# Nanobody design against phosphoribosyl-ATP pyrophosphatase from Geotalea daltonii

The surface this nanobody covers is largely acidic. Helices of the target present Glu43, Glu44, Glu47, Glu59, Glu63 and Asp66, with Lys39 and Lys40 close by. Beside this patch lies a more mixed area: the loop residues Glu22, Gln23 and Ser24, then Tyr25, Thr26 and Ser28, with Arg16, Val9, Val12, Phe69 and His70 around them. The target, phosphoribosyl-ATP pyrophosphatase, is an enzyme of histidine biosynthesis. The sequence used may be a single domain of it.

Target sequence: MNDDILQAVYRVILERKANPSEQSYTASLMAKGIDKILKKLGEEATEVVIAGKGGAREEIIYETADLFFHTLVLLGYCDINPDEIYDELRRRFGMSGIAEKESRDR

The binder is a single-domain antibody (VHH), numbered sequentially along the chain shown rather than by an antibody scheme.

Starting binder sequence: QVQLQESGGGLVQPGGSLRLSCAASGSISSIRARGWYRQAPGKQRELVAAIKSSGRIKYADSVKGRFTISRDNAKNTVYLQMNSLKPEDTAVYYCTAIDYVRDLEYWGQGTQVTVSS

The two are predicted to dock like this:
Amino acid sequence: MNDDILQAVYRVILERKANPSEQSYTASLMAKGIDKILKKLGEEATEVVIAGKGGAREEIIYETADLFFHTLVLLGYCDINPDEIYDELRRRFGMSGIAEKESRDR
Amino acid sequence: QVQLQESGGGLVQPGGSLRLSCAASGSISSIRARGWYRQAPGKQRELVAAIKSSGRIKYADSVKGRFTISRDNAKNTVYLQMNSLKPEDTAVYYCTAIDYVRDLEYWGQGTQVTVSS
């Protein structure tokens, strides 16, 4: 879908991974390696927790976007397309509906 | 399209104080992090302090308790208050800004801080 902003950001991330420049933040993280990427991801997750505790709508939006961005950097490092994440979520959603409909004891 | 301009550097005696300023101009609405790095002669650049748009702050261990990062959003300016300066703080100090959406890491031109008797 052409309105998928996560795919658009992911494509930029892959481009910077393949064609690094000194000005690219993504290229900087890729060059430092997986441990640095994971550290940044954990830090951004903590920022989301803090923003959520604070309750400010704009802070929650900004920190969640930062977390999504760094998650996409990890996926780009590992060559995992966001569609694979969407497909897994669709699988869980579809299986939950099917299992619920067919369950007799649960 | 973001420009960063440092000011406030200079020569100071050990134990003295300086306040660095970093004004940002241009397309700054998507900047999520601002910070200060320094580079001493013959050394690698090292992080000194960073502040996220959320207000969360990070310091290098070597400056904790002596340096304070702050910001004035109305002026798009980040400050570094440096107290109890030591000769080992002598370096060129660079301000930085990170734009995750544009995937750009911006750097200022640097301002010299020299701490000597």

In the starting model, the binder's CDR1 and CDR2 faced the acidic patch with positive charge. Arg32 paired with Glu63 and Asp66, Lys52 with Glu44, Glu63 and Asp66, Arg56 with Glu47, and Lys58 with Glu43. CDR3 covered the mixed area through Ile98, Tyr100, Asp103, Leu104 and Glu105.

All structures and outcomes here are computed: they are predicted changes in binding, and nothing was measured. Each round altered the running best, which was replaced only when a variant was predicted to improve on it.

## Design rounds

**Round 1.** Two changes were made in CDR2: lysine 52 to histidine and serine 54 to lysine. Together they were disfavored by the calculation, and the starting design stayed the running best. Lys52 had formed salt bridges with target Glu44, Glu63 and Asp66 and lain against Glu47, while Ser54 had hydrogen-bonded to Glu47. The model found no reliable placement for the new side chains. Histidine is mostly uncharged at neutral pH, so weaker pairing with the acids is a likely cost, but the two changes were not tested apart.

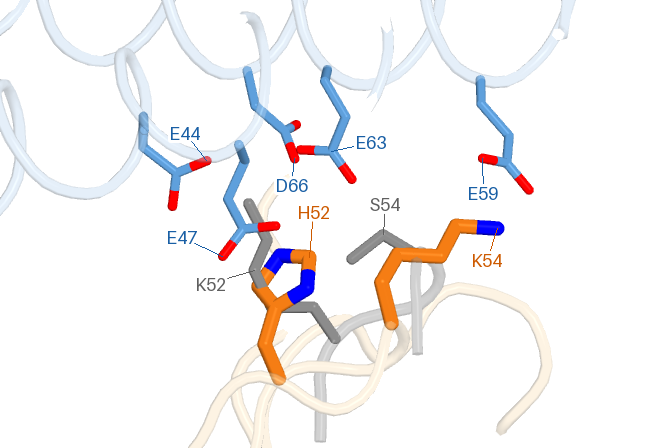
Lysine 52 to histidine and serine 54 to lysine, with the old side chains in gray, the new ones in orange and target residues Glu44, Glu47, Glu59, Glu63 and Asp66 in blue. Throughout, dashed lines are the polar contacts of just the one model drawn; the text follows the consensus of the predictions, so the two can differ.

**Round 2.** Serine 54 to aspartate, in CDR2, was combined with tyrosine 100 to arginine, in CDR3. The pair was predicted to destabilize the complex, and the running best was kept. Ser54 had hydrogen-bonded to target Glu47, and Tyr100 had rested against Tyr25, Asp66, Phe69 and His70. Neither replacement could be placed with confidence. An aspartate near Glu47 probably adds repulsion, though the loss of the tyrosine may have mattered as much.

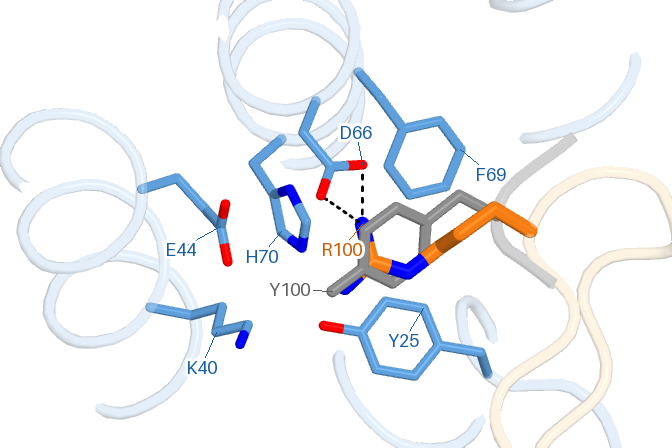
Tyrosine 100 to arginine, shown with target residues Tyr25, Lys40, Glu44, Asp66, Phe69 and His70.

**Round 3.** The single change was serine 54 to threonine. It was predicted to be neutral, so the running best did not move. The hydrogen bond to target Glu47 disappeared, and Thr54 instead made contact with Glu59 and Tyr62. Nearby, Arg56 gained a salt bridge with Glu59 and Lys52 shifted its packing from Glu47 to Glu63, while Arg32 lost its salt bridge with Glu63. Lys58 also no longer sat close to the like-charged Lys39. The gains and losses may simply have offset each other.

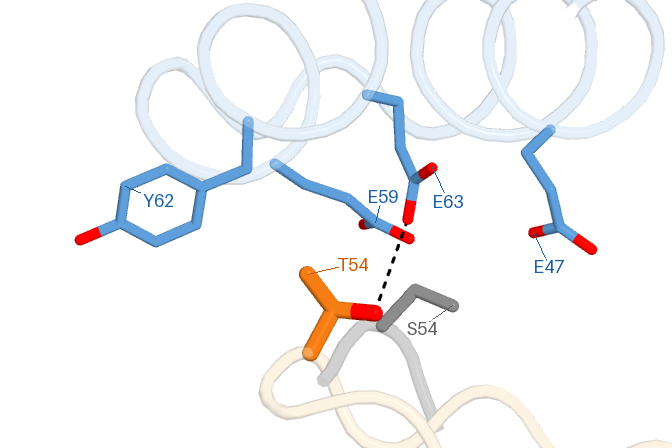
Serine 54 to threonine, shown with target residues Glu47, Glu59, Tyr62 and Glu63.

**Round 4.** Arginine 32 to histidine, in CDR1, was paired with isoleucine 98 to tryptophan, in CDR3. The calculation disfavored this combination, and the running best was unchanged. Arg32 had covered target Tyr62 and formed salt bridges with Glu63 and Asp66; Ile98 had sat against Tyr25. The variant had no dependable pose from which to read new contacts. Loss of the full positive charge at position 32 is a plausible cause, but the larger side chain at 98 cannot be excluded.

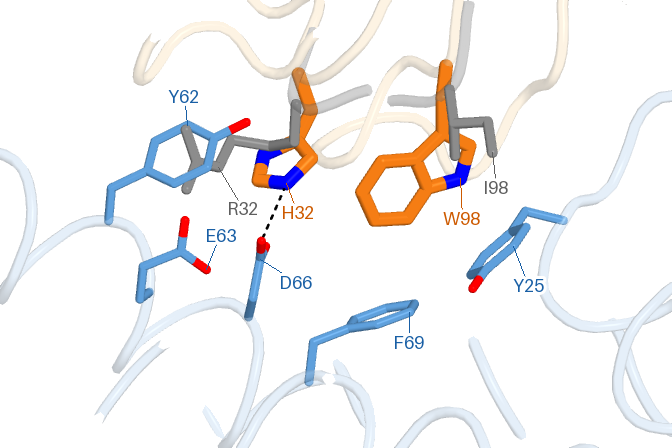
Arginine 32 to histidine and isoleucine 98 to tryptophan, shown with target residues Tyr25, Tyr62, Glu63, Asp66 and Phe69.

**Round 5.** Glutamate 105 to phenylalanine, near the end of CDR3, was made alone. It came out as predicted neutral and was not carried forward. Residue 105 kept its backbone-to-backbone hydrogen bond with target Gln23, and the new ring added packing against Tyr25. In exchange, Asp103 lost its backbone pairing with Tyr25, and Leu104 lost its contact with Gln23. The new aromatic contact may have been balanced by those losses.

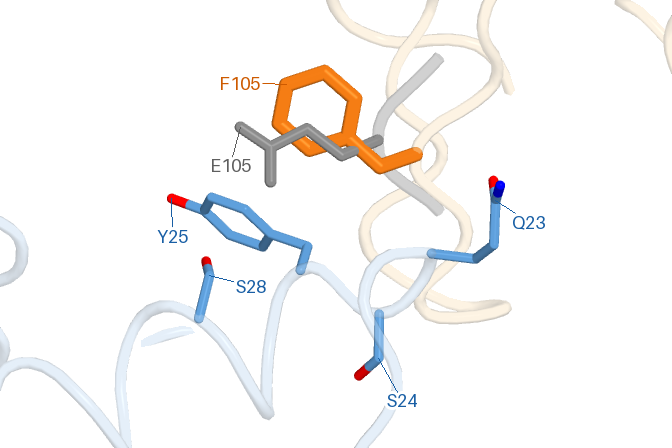
Glutamate 105 to phenylalanine, shown with target residues Gln23, Ser24, Tyr25 and Ser28.

**Round 6.** Aspartate 103 to isoleucine, in CDR3, was predicted to be deleterious, and the running best stayed in place. Asp103 had been among the busiest residues of the interface. Its side chain formed a salt bridge with target Arg16 and hydrogen bonds to Ser24 and Thr26, and its backbone paired with that of Tyr25. The isoleucine variant gave no trustworthy pose. An uncharged, greasy side chain cannot replace the salt bridge or the hydrogen bonds, which probably accounts for the result.

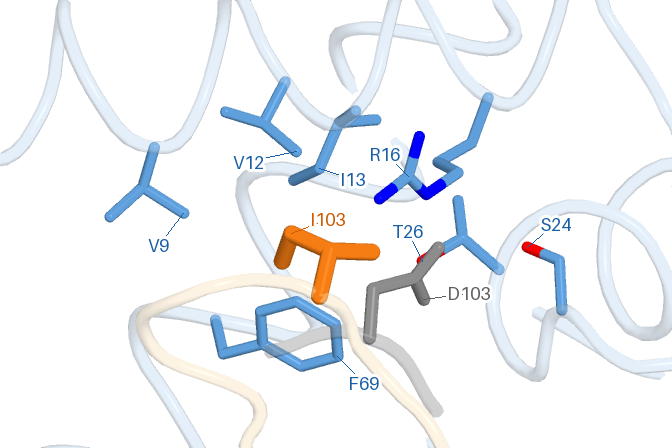
Aspartate 103 to isoleucine, shown with target residues Val9, Val12, Ile13, Arg16, Ser24, Thr26 and Phe69.

**Round 7.** Three changes were combined: serine 54 to threonine, leucine 104 to asparagine and glutamate 105 to phenylalanine. The set was predicted to be neutral, leaving the running best as it was. Thr54 now touched target Tyr62 and hydrogen-bonded to Glu63. Asn104 kept only a slight contact with Gln23, whereas Phe105 held its backbone bond to Gln23 and packed against Tyr25. Arg56 gained a salt bridge with Glu63 just as Arg32 lost one with the same residue, so the charge pairing seems to have been rearranged more than improved.

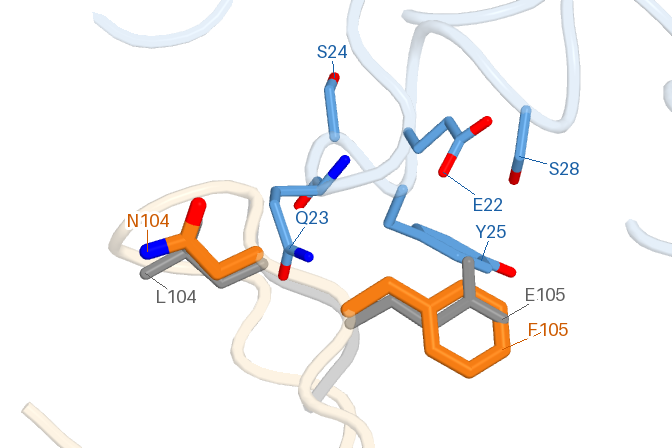
Leucine 104 to asparagine and glutamate 105 to phenylalanine, shown with target residues Glu22, Gln23, Ser24, Tyr25 and Ser28.

**Round 8.** Serine 30 to glycine, in CDR1, was joined with leucine 104 to asparagine and glutamate 105 to phenylalanine. This set was predicted to stabilize the complex by a large margin, and it became the running best. Phe105 kept its backbone bond to target Gln23 and now lay against Gln23, Tyr25 and Ser28. The framework residue Arg45 gained a salt bridge with Glu22, a sensible match of opposite charges. The backbone of Asp103 gave up its pairing with Tyr25 and hydrogen-bonded to Arg16. Residue 30 touched nothing on the target before or after. The changes at 104 and 105 had been neutral alongside Thr54, so the credit belongs to the combination.

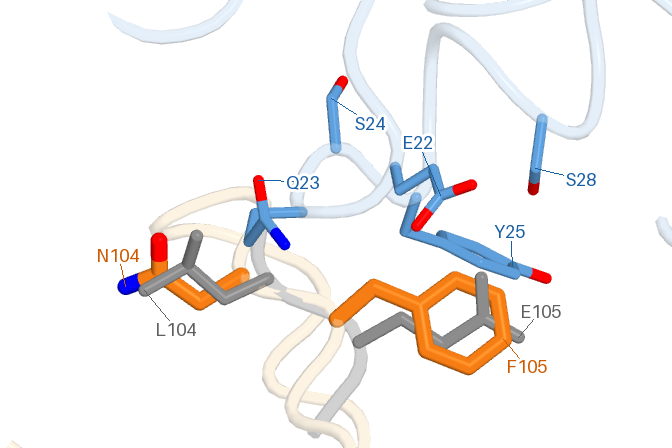
Leucine 104 to asparagine and glutamate 105 to phenylalanine, shown with target residues Glu22, Gln23, Ser24, Tyr25 and Ser28.

**Round 9.** Isoleucine 57 to leucine, in CDR2, was predicted to be neutral and was not adopted. Neither side chain had a lasting contact with the target, and no other contact shifted. The two residues are equally greasy and similar in size, which fits the lack of effect.

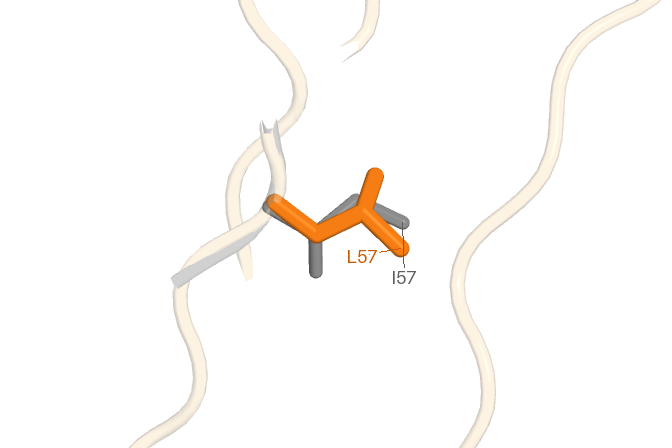
Isoleucine 57 to leucine, with no target residue close enough to be drawn.

**Round 10.** Isoleucine 57 to leucine was made again, this time with aspartate 99 to glutamate in CDR3. The pair was predicted to be beneficial, a plain gain rather than a large one, and both changes entered the running best. Since leucine 57 alone had been neutral in the same background, the gain points to Glu99, acting alone or together with Leu57. The contacts do not explain it. Residue 99 did not touch the target in either form, and the only shifts were losses: Arg32 no longer packed against target Asp66, and Ser54 lost its hydrogen bond to Glu47. Glutamate keeps the negative charge of aspartate on a slightly longer side chain.

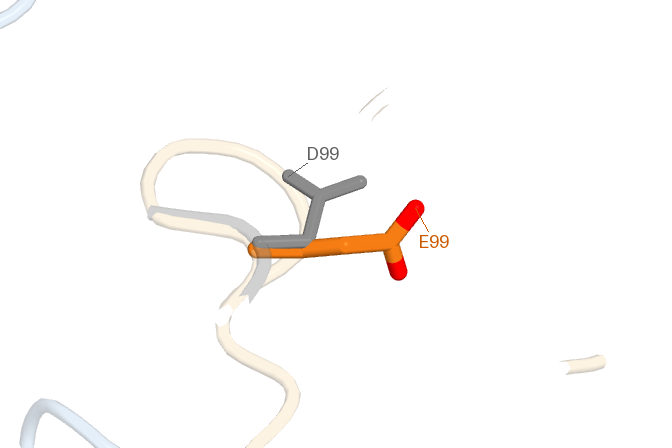
Aspartate 99 to glutamate, with no target residue close enough to be drawn.

**Round 11.** Arginine 34 to methionine, in CDR1, was combined with asparagine 104 to leucine and phenylalanine 105 to glutamine. The calculation strongly disfavored the set, and the running best was retained. Phe105 had covered target Gln23, Ser24, Tyr25 and Ser28; Gln105 kept the backbone bond to Gln23 but packed only against Tyr25. Residue 104 made slight contact in either form, and residue 34 made none. Loss of the aromatic surface at 105 is the most visible difference, though the other changes may have contributed.

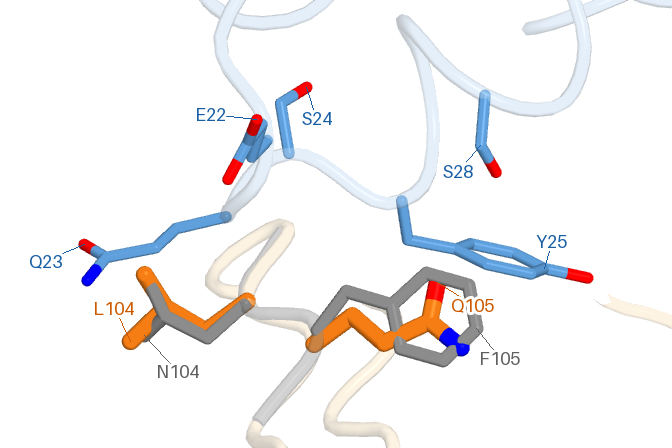
Asparagine 104 to leucine and phenylalanine 105 to glutamine, shown with target residues Glu22, Gln23, Ser24, Tyr25 and Ser28.

**Round 12.** Alanine 33 to valine, in CDR1, was made alone. It was predicted to stabilize the complex, again by a plain margin, and became part of the running best. Neither alanine nor valine touched the target, and the one recorded shift was a loss, as the side chain of Asp103 no longer hydrogen-bonded to the backbone of target Tyr25. The contacts therefore give no reason for the gain. Valine is larger and greasier than alanine, so an effect within the binder is possible but was not shown.

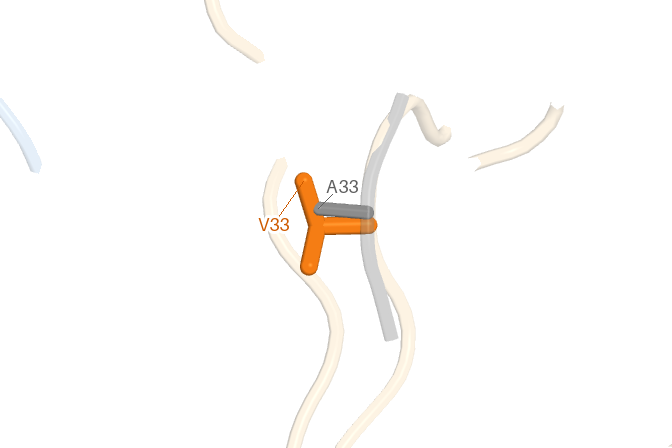
Alanine 33 to valine, with no target residue close enough to be drawn.

**Round 13.** Arginine 56 to valine and lysine 58 to tyrosine, both in CDR2, were joined by valine 101 to glycine in CDR3. Together they were predicted to be strongly deleterious, and the running best held. Arg56 had formed a salt bridge with target Glu47 and packed against Glu47 and Ile50. Lys58 had paired with Glu43, despite lying near Lys39, and Val101 had lightly touched Val9 and Phe69. No reliable pose emerged for the variant. Removing two positive charges that faced glutamates is a likely part of the cost, but the shares cannot be separated.

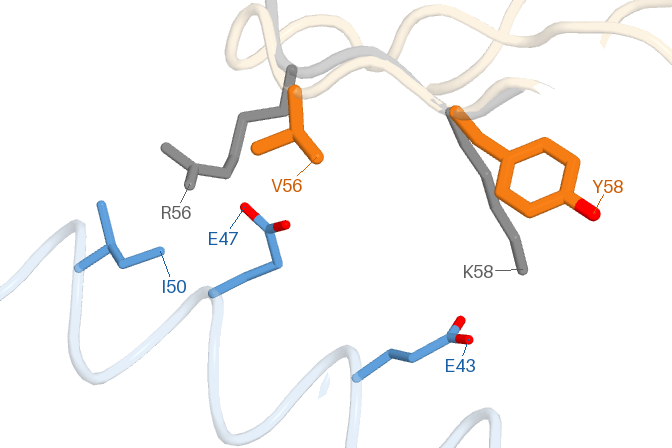
Arginine 56 to valine and lysine 58 to tyrosine, with the variant laid onto the earlier design's pose and target residues Glu43, Glu47 and Ile50 drawn.

**Round 14.** Valine 101 to threonine and asparagine 104 to proline were both placed in CDR3. The calculation disfavored them by a wide margin, and the running best was unchanged. Val101 had made light contact with target Val9 and Phe69, and Asn104 with Gln23 and Tyr25. The modelled variant did not settle into a credible pose. Threonine is more polar than valine and may suit those greasy neighbors less well, but proline could equally be responsible.

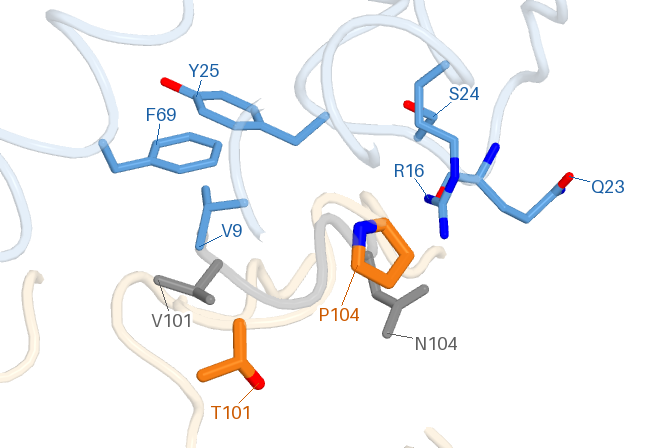
Valine 101 to threonine and asparagine 104 to proline, with the variant laid onto the earlier design's pose and target residues Val9, Arg16, Gln23, Ser24, Tyr25 and Phe69 drawn.

**Round 15.** Arginine 32 to glutamate, serine 54 to glycine and asparagine 104 to aspartate were made together. The set was predicted to destabilize the complex severely, and the running best remained. Glu32 still packed against target Tyr62, but the salt bridges to Glu63 and Asp66 were gone. Gly54 lost the light contacts Ser54 had made with Glu47, Glu59 and Glu63, and Asp104 kept only a slight touch on Gln23. A new hydrogen bond from the Asp103 side chain to the backbone of Tyr25 did not compensate. Putting a negative charge opposite Glu63 and Asp66 is the likeliest problem, although the three changes were not separated.

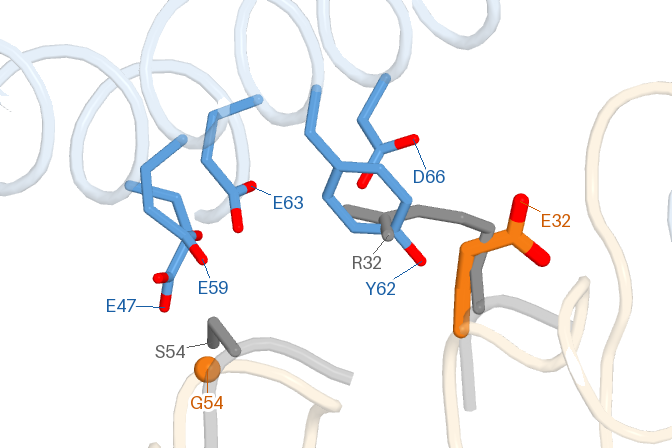
Arginine 32 to glutamate and serine 54 to glycine, shown with target residues Glu47, Glu59, Tyr62, Glu63 and Asp66.

**Round 16.** Tyrosine 100 to isoleucine, at the center of CDR3, was tested alone. It was predicted to be highly deleterious, and the running best was kept. Tyr100 had packed against target Tyr25, Asp66, Phe69 and His70 and hydrogen-bonded to Glu44. Ile100 kept only the contacts with Tyr25 and Phe69, and Asp103 lost its packing against Ser24. Isoleucine is smaller and has neither an aromatic ring nor a hydroxyl group, which fits the lost contacts.

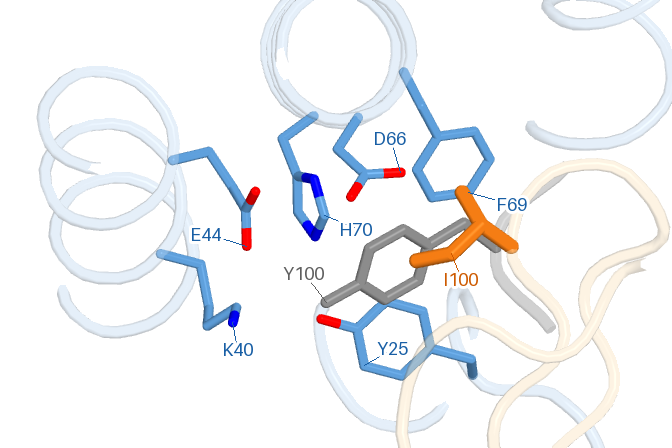
Tyrosine 100 to isoleucine, shown with target residues Tyr25, Lys40, Glu44, Asp66, Phe69 and His70.

**Round 17.** Arginine 32 to glutamate, isoleucine 98 to tryptophan and phenylalanine 105 to serine were combined. The calculation disfavored the set heavily, and the running best stood. Before the changes, Arg32 had paired with target Glu63 and Asp66, Ile98 had packed against Tyr25, and Phe105 had covered Gln23, Tyr25 and Ser28. None of the new side chains could be placed reliably. Reversing the charge at 32 probably hurt, but the loss of the ring at 105 and the bulk at 98 came in the same step.

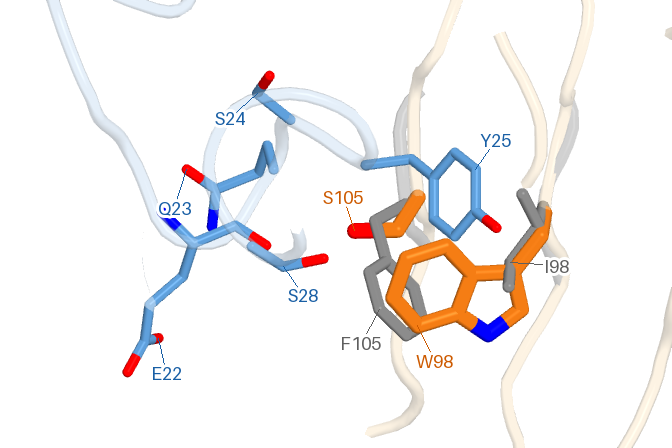
Isoleucine 98 to tryptophan and phenylalanine 105 to serine, with the variant laid onto the earlier design's pose and target residues Glu22, Gln23, Ser24, Tyr25 and Ser28 drawn.

## Resulting design

The overall best was the variant from round 12. It differed from the start by Gly30, Val33, Leu57, Glu99, Asn104 and Phe105, and was predicted to bind far better than the starting design.

Final binder sequence: QVQLQESGGGLVQPGGSLRLSCAASGSISGIRVRGWYRQAPGKQRELVAAIKSSGRLKYADSVKGRFTISRDNAKNTVYLQMNSLKPEDTAVYYCTAIEYVRDNFYWGQGTQVTVSS

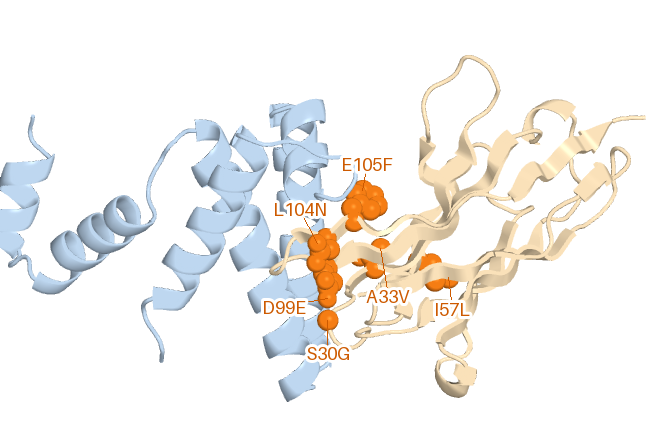
The whole final complex, with the target in pale blue, the binder in pale orange and the side chains that differ from the start as orange spheres.

## What this target wants from a binder

The predictions favor positive charge facing the acidic helices. Arg32, Lys52, Arg56 and Lys58 supply it, and every variant that removed any of these charges scored as worse, though always alongside other changes. Negative charge at position 32 is best avoided, since it would face Glu63 and Asp66.

In CDR3, the clearest lessons come from single changes. Position 100 favors tyrosine, which combines an aromatic surface for Tyr25, Phe69 and His70 with a hydrogen bond to Glu44. Position 103 favors aspartate, which meets Arg16, Ser24 and Thr26. At position 105 an aromatic side chain looks useful against Gln23, Tyr25 and Ser28, but phenylalanine was neutral alone and helped only in combination.

Other positions remain less certain. Ile98 and Val101 are reasonable to keep, as their replacements appeared only in disfavored sets. Position 54 tolerated threonine, while asparagine at 104 was never tested alone. Glu99 and Val33 were favored without touching the target, a reminder that residues outside the contact surface can matter for reasons the contacts do not reveal.